The target is an HTH lacI-type domain-containing protein, or possibly one domain of it. Its site combines an acidic helix end, neighbouring helical surface and a loop bearing a tyrosine and a lysine.

Target sequence: MSWFRLGKKRSSFGRLLDEEGVTQEEVAKASNVGHTTISKLCNDDTYTVKYSTGEKIKKGLKKLGYDKNVDKYLGM

The starting binder is an antibody Fv: VH: QVQLVQSGAEVKKPGASVKVSCKASGYTFTFYKIHWVRQAPGQGLEWVGWIILFGGTTFYAQKFRGRVTMTRDTSISTAYMELSRLRSDDTAVYYCARLPSLLFSLDDDNAPWGRGTLVTVSS VL: QAVLTQPPSVSGAPGQRVTISCTGSSSNTGGLKDVHWYQQLPGTAPKLLIYENNKAHSGVPDRFSGSKSGTSASLAITGLQAEDEADYYCQSSVGSKGAIVFGGGTQLTVL

All structures and outcomes here are model predictions, not measurements. Binder residues carry H: (heavy chain) or L: (light chain), and unprefixed residues belong to the target. Numbering runs sequentially along each chain, following no antibody scheme. Each round starts from, and is compared with, the best design so far.

Round 1 makes H:p.Phe54Tyr in CDR-H2, where the phenylalanine rests against Lys29, Ala30 and Leu64. The variant scores about level with the start and is not kept. Tyrosine meets Ala30, Lys63 and Leu64, so either ring seems to fit, though H:Ser101 loses its hydrogen bond to Glu20.

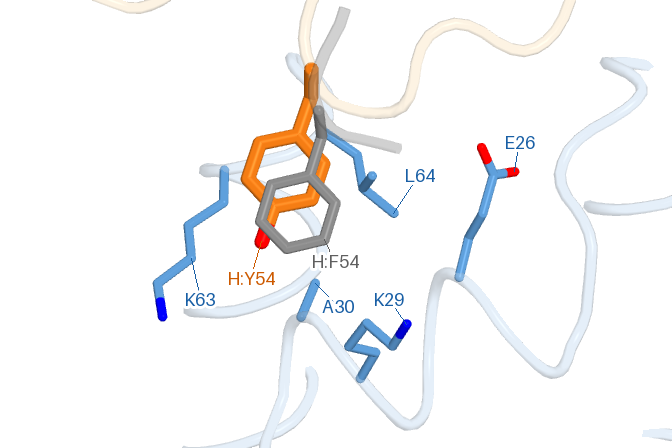
H:p.Phe54Tyr, with the old side chain gray, the new one orange, and target residues including Lys29, Ala30 and Leu64 blue. Here and below, any dashes link polar atoms that lie close in one sampled model; the text follows the consensus of the predictions, so the two can differ.

Round 2 tries L:p.Gly98His in CDR-L3, at a glycine whose backbone hydrogen-bonds to that of Glu19. By the model, this design is less likely to bind. It cannot be placed reliably on the target; perhaps the close backbone approach needs glycine's small size or flexibility.

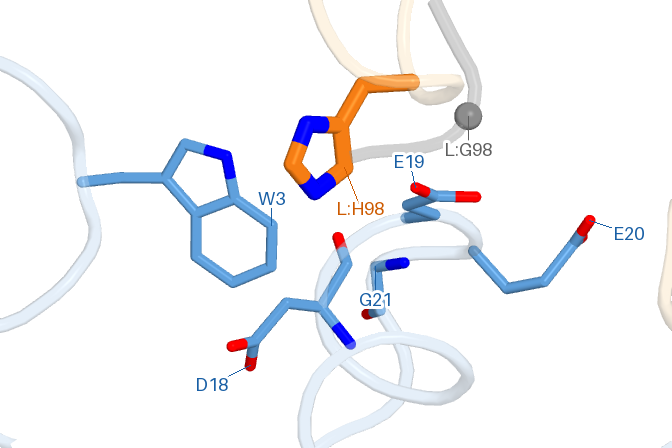
L:p.Gly98His beside Asp18, Glu19, Glu20 and Gly21.

Round 3 brings H:p.Phe31Leu/H:p.Lys33Arg to CDR-H1. The phenylalanine touches Lys63, while the lysine lies against Tyr66 and holds Glu20 by a salt bridge and a hydrogen bond to its backbone. The pair scores above the start and is carried forward. H:Leu31 still touches Lys63 and adds a backbone hydrogen bond with Gly65. H:Arg33 keeps both links to Glu20 and hydrogen-bonds to Tyr66, as its broad guanidinium group allows. Either replacement could explain the gain.

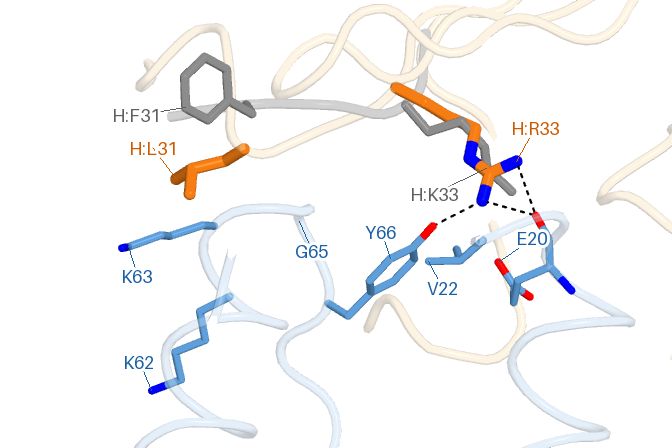
H:p.Phe31Leu/H:p.Lys33Arg with Glu20, Lys63, Gly65 and Tyr66.

Round 4, H:p.Arg33Thr, replaces the arginine that links Glu20 and Tyr66. It scores far below the best design so far. No dependable pose emerges, probably because threonine is too short to reach Glu20 and has no charge to offer it.

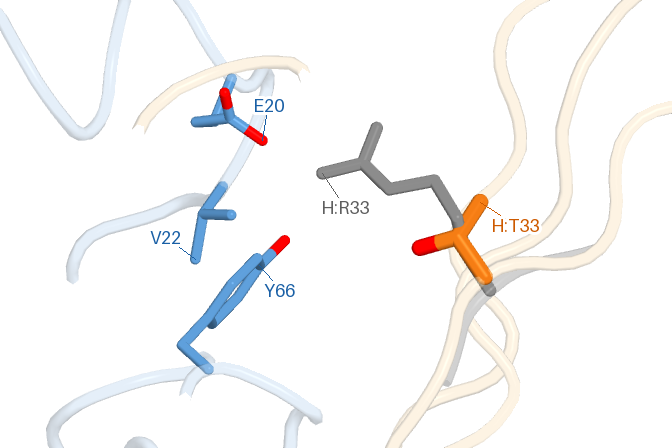
H:p.Arg33Thr laid onto the earlier design's pose, near Glu20, Val22 and Tyr66.

Round 5 makes H:p.Leu102Asp in CDR-H3. The leucine nestles against Leu16, Glu19 and Glu20, and its backbone hydrogen-bonds to Glu20 and Lys68. The model finds binding far less likely and settles on no clear arrangement. Aspartate presumably sacrifices nonpolar contact while bringing negative charge up to the glutamates.

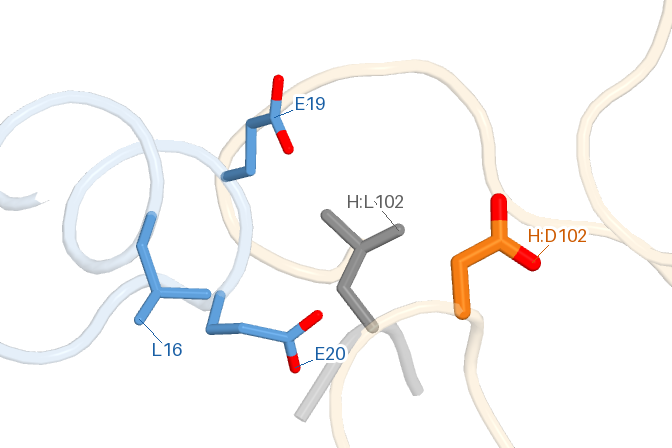
H:p.Leu102Asp with Leu16, Glu19 and Glu20.

Round 6 introduces H:p.Tyr32Pro, where the tyrosine leans on Gly65. This design is more likely to bind, by the model, and becomes the best design so far. Proline only grazes Leu64 and Gly65, but neighbouring H:Leu31 trades its packing against Lys63 for a backbone hydrogen bond with it. H:Leu102 loses its bond to Lys68. Proline may help by restraining CDR-H1 in a suitable shape.

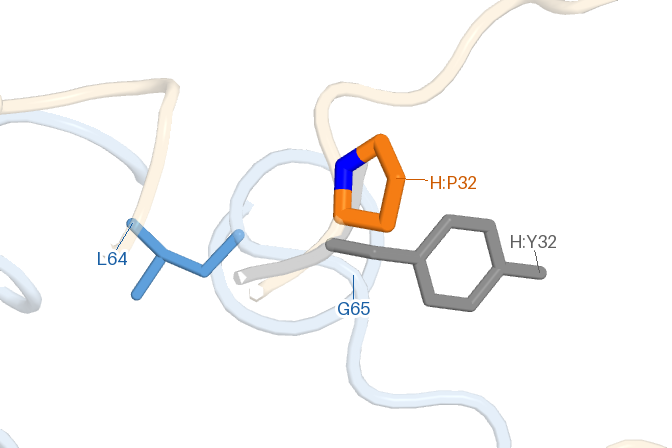
H:p.Tyr32Pro next to Leu64 and Gly65.

Round 7 combines H:p.Leu102Ser/L:p.Gly98Arg. The leucine covers Leu16, Glu19 and Glu20, and the glycine bonds to the Glu19 backbone. The result scores far below the best design so far, with no trustworthy pose. Lost nonpolar contact and crowding in CDR-L3 could both contribute.

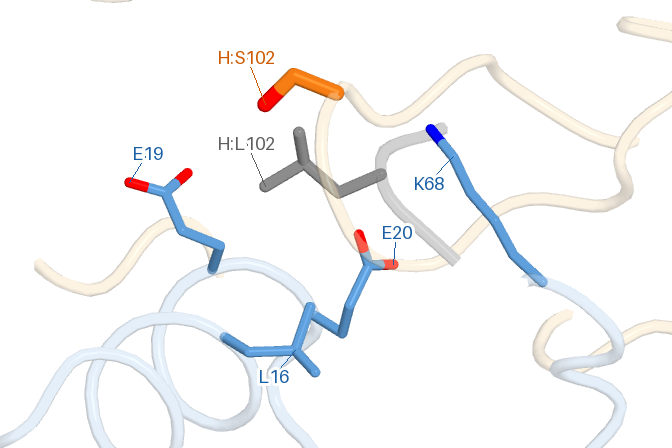
H:p.Leu102Ser among Leu16, Glu19, Glu20 and Lys68.

Round 8 tests H:p.Ser101Glu, at a serine that hydrogen-bonds to Glu20 and, through its backbone, to Lys68. Binding becomes less likely, by the model. The glutamate bonds to Tyr66 but sits close to Glu20, whose salt bridge with H:Arg33 disappears. Repulsion between the acids probably outweighs the new bond.

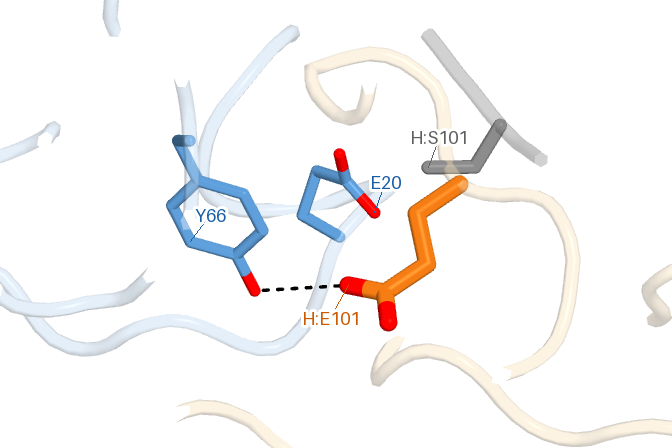
H:p.Ser101Glu with Glu20 and Tyr66.

Round 9 applies H:p.Arg33Ser/L:p.Gly98Gln to the arginine holding Glu20 and the glycine bonded to Glu19. The model rates this design far less likely to bind and leaves its placement uncertain. That echoes the single replacements at both positions, though their shares here cannot be separated.

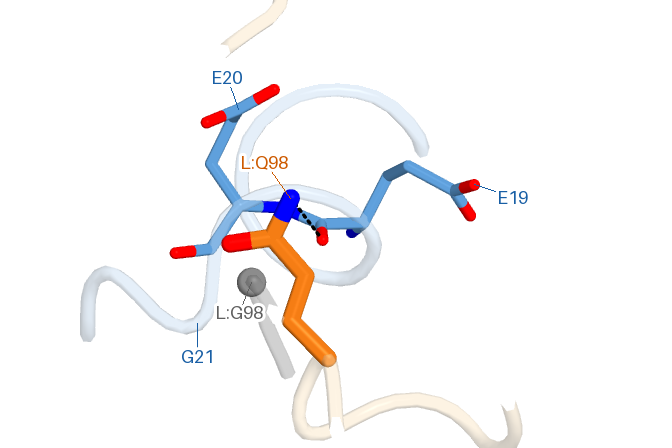
L:p.Gly98Gln beside Glu19, Glu20 and Gly21.

In round 10, L:p.Lys97Thr changes a lysine whose backbone hydrogen-bonds to those of Asp18 and Glu19. The variant scores far below the best design so far and has no reliable pose. Positive charge may matter near these acids, or threonine's branching next to the backbone may distort the loop.

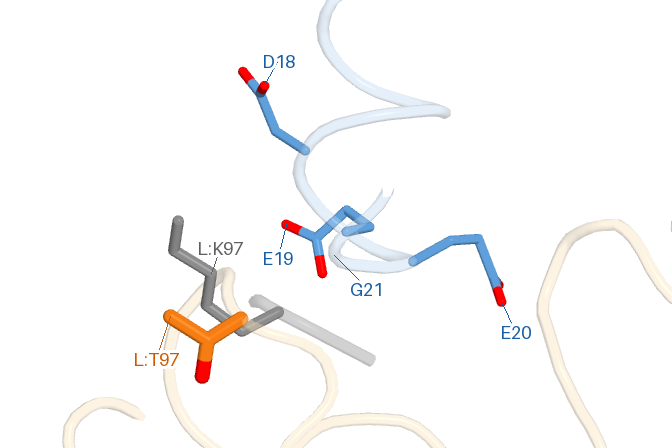
L:p.Lys97Thr near Asp18, Glu19, Glu20 and Gly21.

Round 11 makes H:p.Leu102Tyr, at the leucine lying across Leu16, Glu19 and Glu20. It scores below the best design so far. Tyrosine merely brushes Glu20 and Lys68, suggesting that a large, flat ring cannot settle where leucine does.

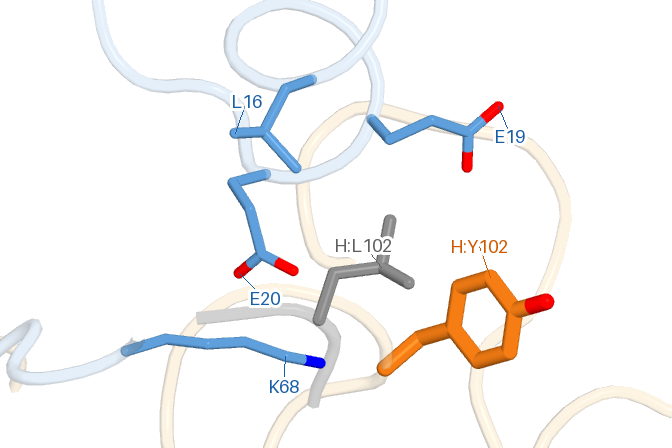
H:p.Leu102Tyr with Leu16, Glu19, Glu20 and Lys68.

Round 12 pairs H:p.Thr57Glu/H:p.Phe104Gln. The threonine touches and hydrogen-bonds to Glu26, while the phenylalanine skims the loop from Gly65 to Lys68. By the model, the pair is far less likely to bind. H:Gln104 skims the same loop, H:Glu57 meets Thr23 but lies close to Glu26, and H:Arg33 loses its salt bridge. Repulsion from Glu26 is plausible, although neither replacement is tested alone.

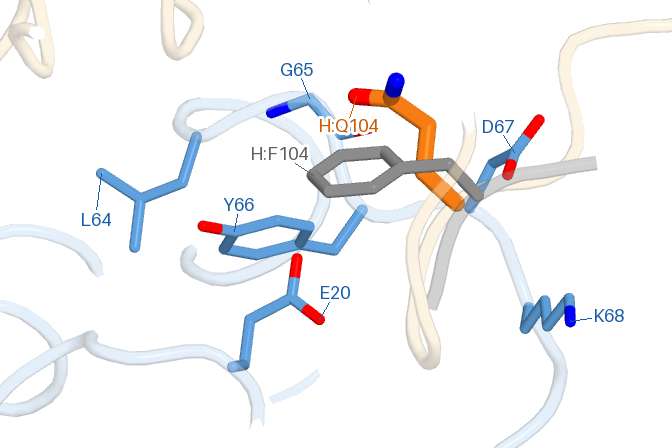
H:p.Phe104Gln along Gly65, Tyr66, Asp67 and Lys68.

Round 13 tries H:p.Leu103Thr. This leucine sits against Leu16, Glu20 and Tyr66, and its backbone pairs with those of Asp67 and Lys68. The design scores far below the best design so far. Threonine keeps the backbone bonds and touches Leu16 and Tyr66, but no longer Glu20. Being smaller and more polar, it probably fills this partly nonpolar spot poorly.

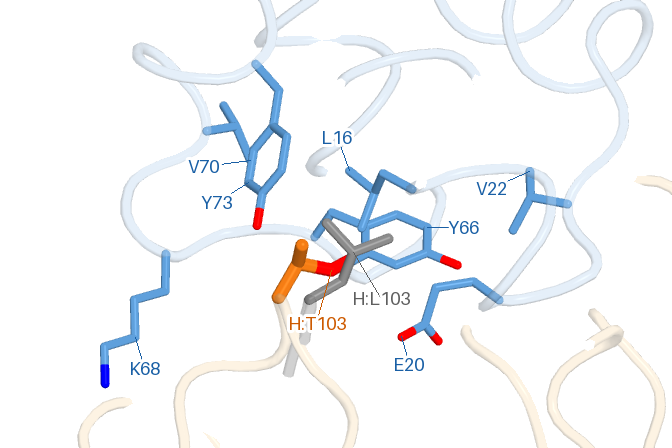
H:p.Leu103Thr among Leu16, Glu20, Tyr66 and Lys68.

Round 14 makes H:p.Asp107Pro/L:p.Ser96Thr. The aspartate has no lasting target contact, and the serine only brushes Asp18 and Glu19. The model sees binding as about equally likely, so neither is kept. Both new residues remain just as peripheral, which may explain the tie, although H:Arg98 gains a hydrogen bond to the Gly65 backbone.

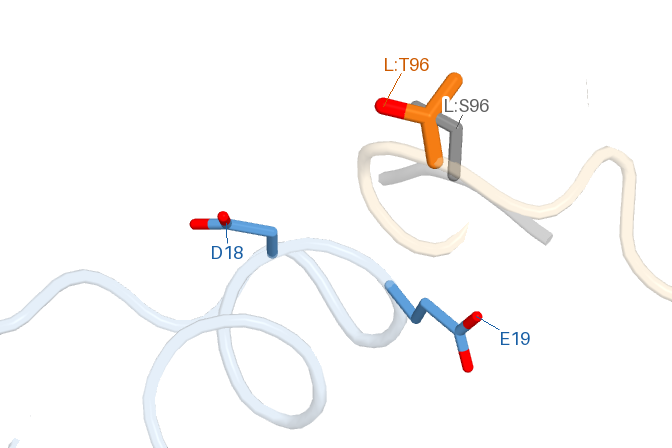
L:p.Ser96Thr beside Asp18 and Glu19.

Round 15, L:p.Lys97Arg, returns to the lysine that pairs its backbone with Asp18 and Glu19. It scores roughly level with the best design so far, and lysine stays. Arginine preserves those bonds, consistent with a preference for a long, positive side chain.

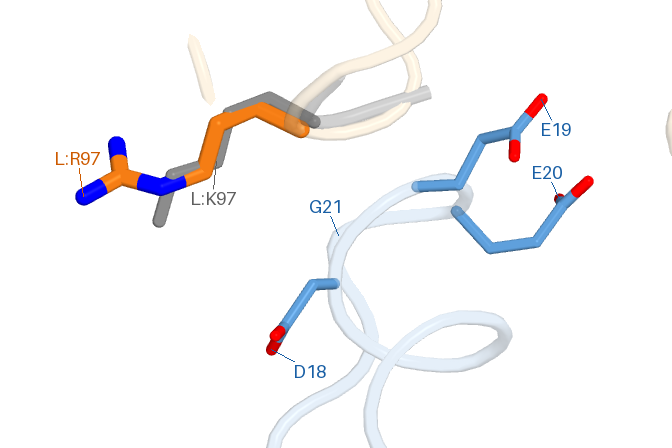
L:p.Lys97Arg with Asp18, Glu19, Glu20 and Gly21.

Round 16 introduces H:p.Asp107Lys, at the CDR-H3 aspartate that makes no persistent contact. It scores above the best design so far and is carried forward. Lysine finds no steady partner either, so contacts do not explain the gain. Since removing the charge with proline, alongside another replacement, changes little, longer-range attraction to the target's acids is one possibility.

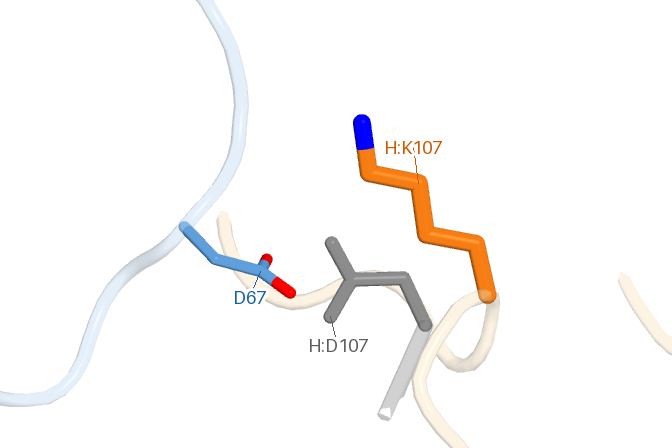
H:p.Asp107Lys shown with Asp67.

Round 17 combines H:p.Phe54Met/H:p.Leu103Tyr. The phenylalanine rests on Ala30 and Leu64; the leucine contacts Leu16, Glu20 and Tyr66 and pairs its backbone with Asp67 and Lys68. Binding is far less likely, by the model. Methionine keeps the same partners. Tyrosine retains the packing and bonds to Glu19 and Glu20, but loses the backbone pairing, while H:Leu102 stops packing against Leu16 and Glu20. The bulkier ring may displace CDR-H3, though methionine could also contribute.

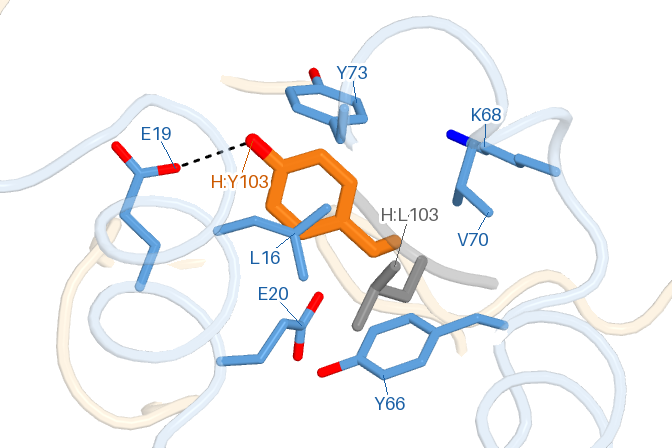
H:p.Leu103Tyr among Leu16, Glu19, Glu20, Tyr66 and Lys68.

Round 18 tests H:p.Thr30Ile, where threonine lies against Gly65. The variant scores about the same and is not kept. Isoleucine lightly touches the stretch from Lys62 to Gly65 and some contacts elsewhere lapse, yet this edge position appears to tolerate it.

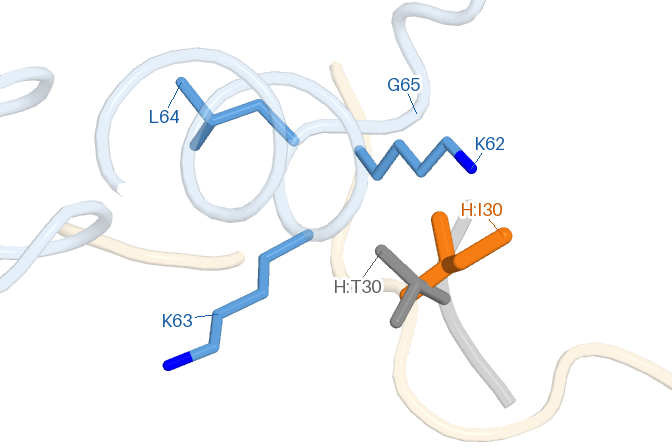
H:p.Thr30Ile near Lys62, Lys63, Leu64 and Gly65.

The overall best is the design from round 16, carrying H:p.Phe31Leu/H:p.Tyr32Pro/H:p.Lys33Arg/H:p.Asp107Lys. It scores far above the start, and its interface is predicted with confidence.

Final sequence: VH: QVQLVQSGAEVKKPGASVKVSCKASGYTFTLPRIHWVRQAPGQGLEWVGWIILFGGTTFYAQKFRGRVTMTRDTSISTAYMELSRLRSDDTAVYYCARLPSLLFSLKDDNAPWGRGTLVTVSS VL: QAVLTQPPSVSGAPGQRVTISCTGSSSNTGGLKDVHWYQQLPGTAPKLLIYENNKAHSGVPDRFSGSKSGTSASLAITGLQAEDEADYYCQSSVGSKGAIVFGGGTQLTVL

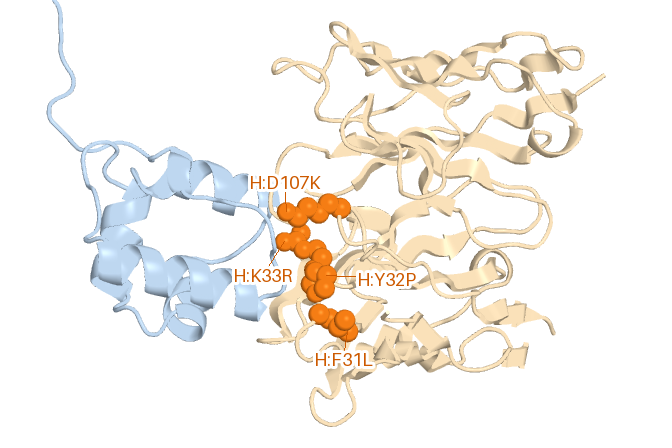
The whole final complex, with the target pale blue, the binder pale orange and side chains that differ from the start as orange spheres.

The predictions favor a binder centred on Glu20 and the nonpolar surface of Leu16 and Tyr66. H:Leu102 and H:Leu103 carry that core, with the backbone of H:Leu103 paired to Asp67 and Lys68. Both positions seem to need a medium-sized aliphatic side chain, since designs with small polar residues or tyrosine there score lower. Glu20 is best met by a long, positive donor such as H:Arg33 and a small, neutral one such as H:Ser101.

Along Asp18 and Glu19, the model favors backbone hydrogen bonds from L:Gly98 and from L:Lys97, for which arginine serves about equally. Salt bridges from L:Lys33 to Glu19 and L:Glu52 to Lys68 flank the core, though no round tests them. Further out, H:Pro32 and H:Lys107 are favored despite little or no direct contact, and H:Leu31 is supported only together with H:Arg33. The predictions argue against acids near Glu19, Glu20 or, less certainly, Glu26, against shortening H:Arg33 or L:Lys97, and against added bulk where binder and target backbones meet.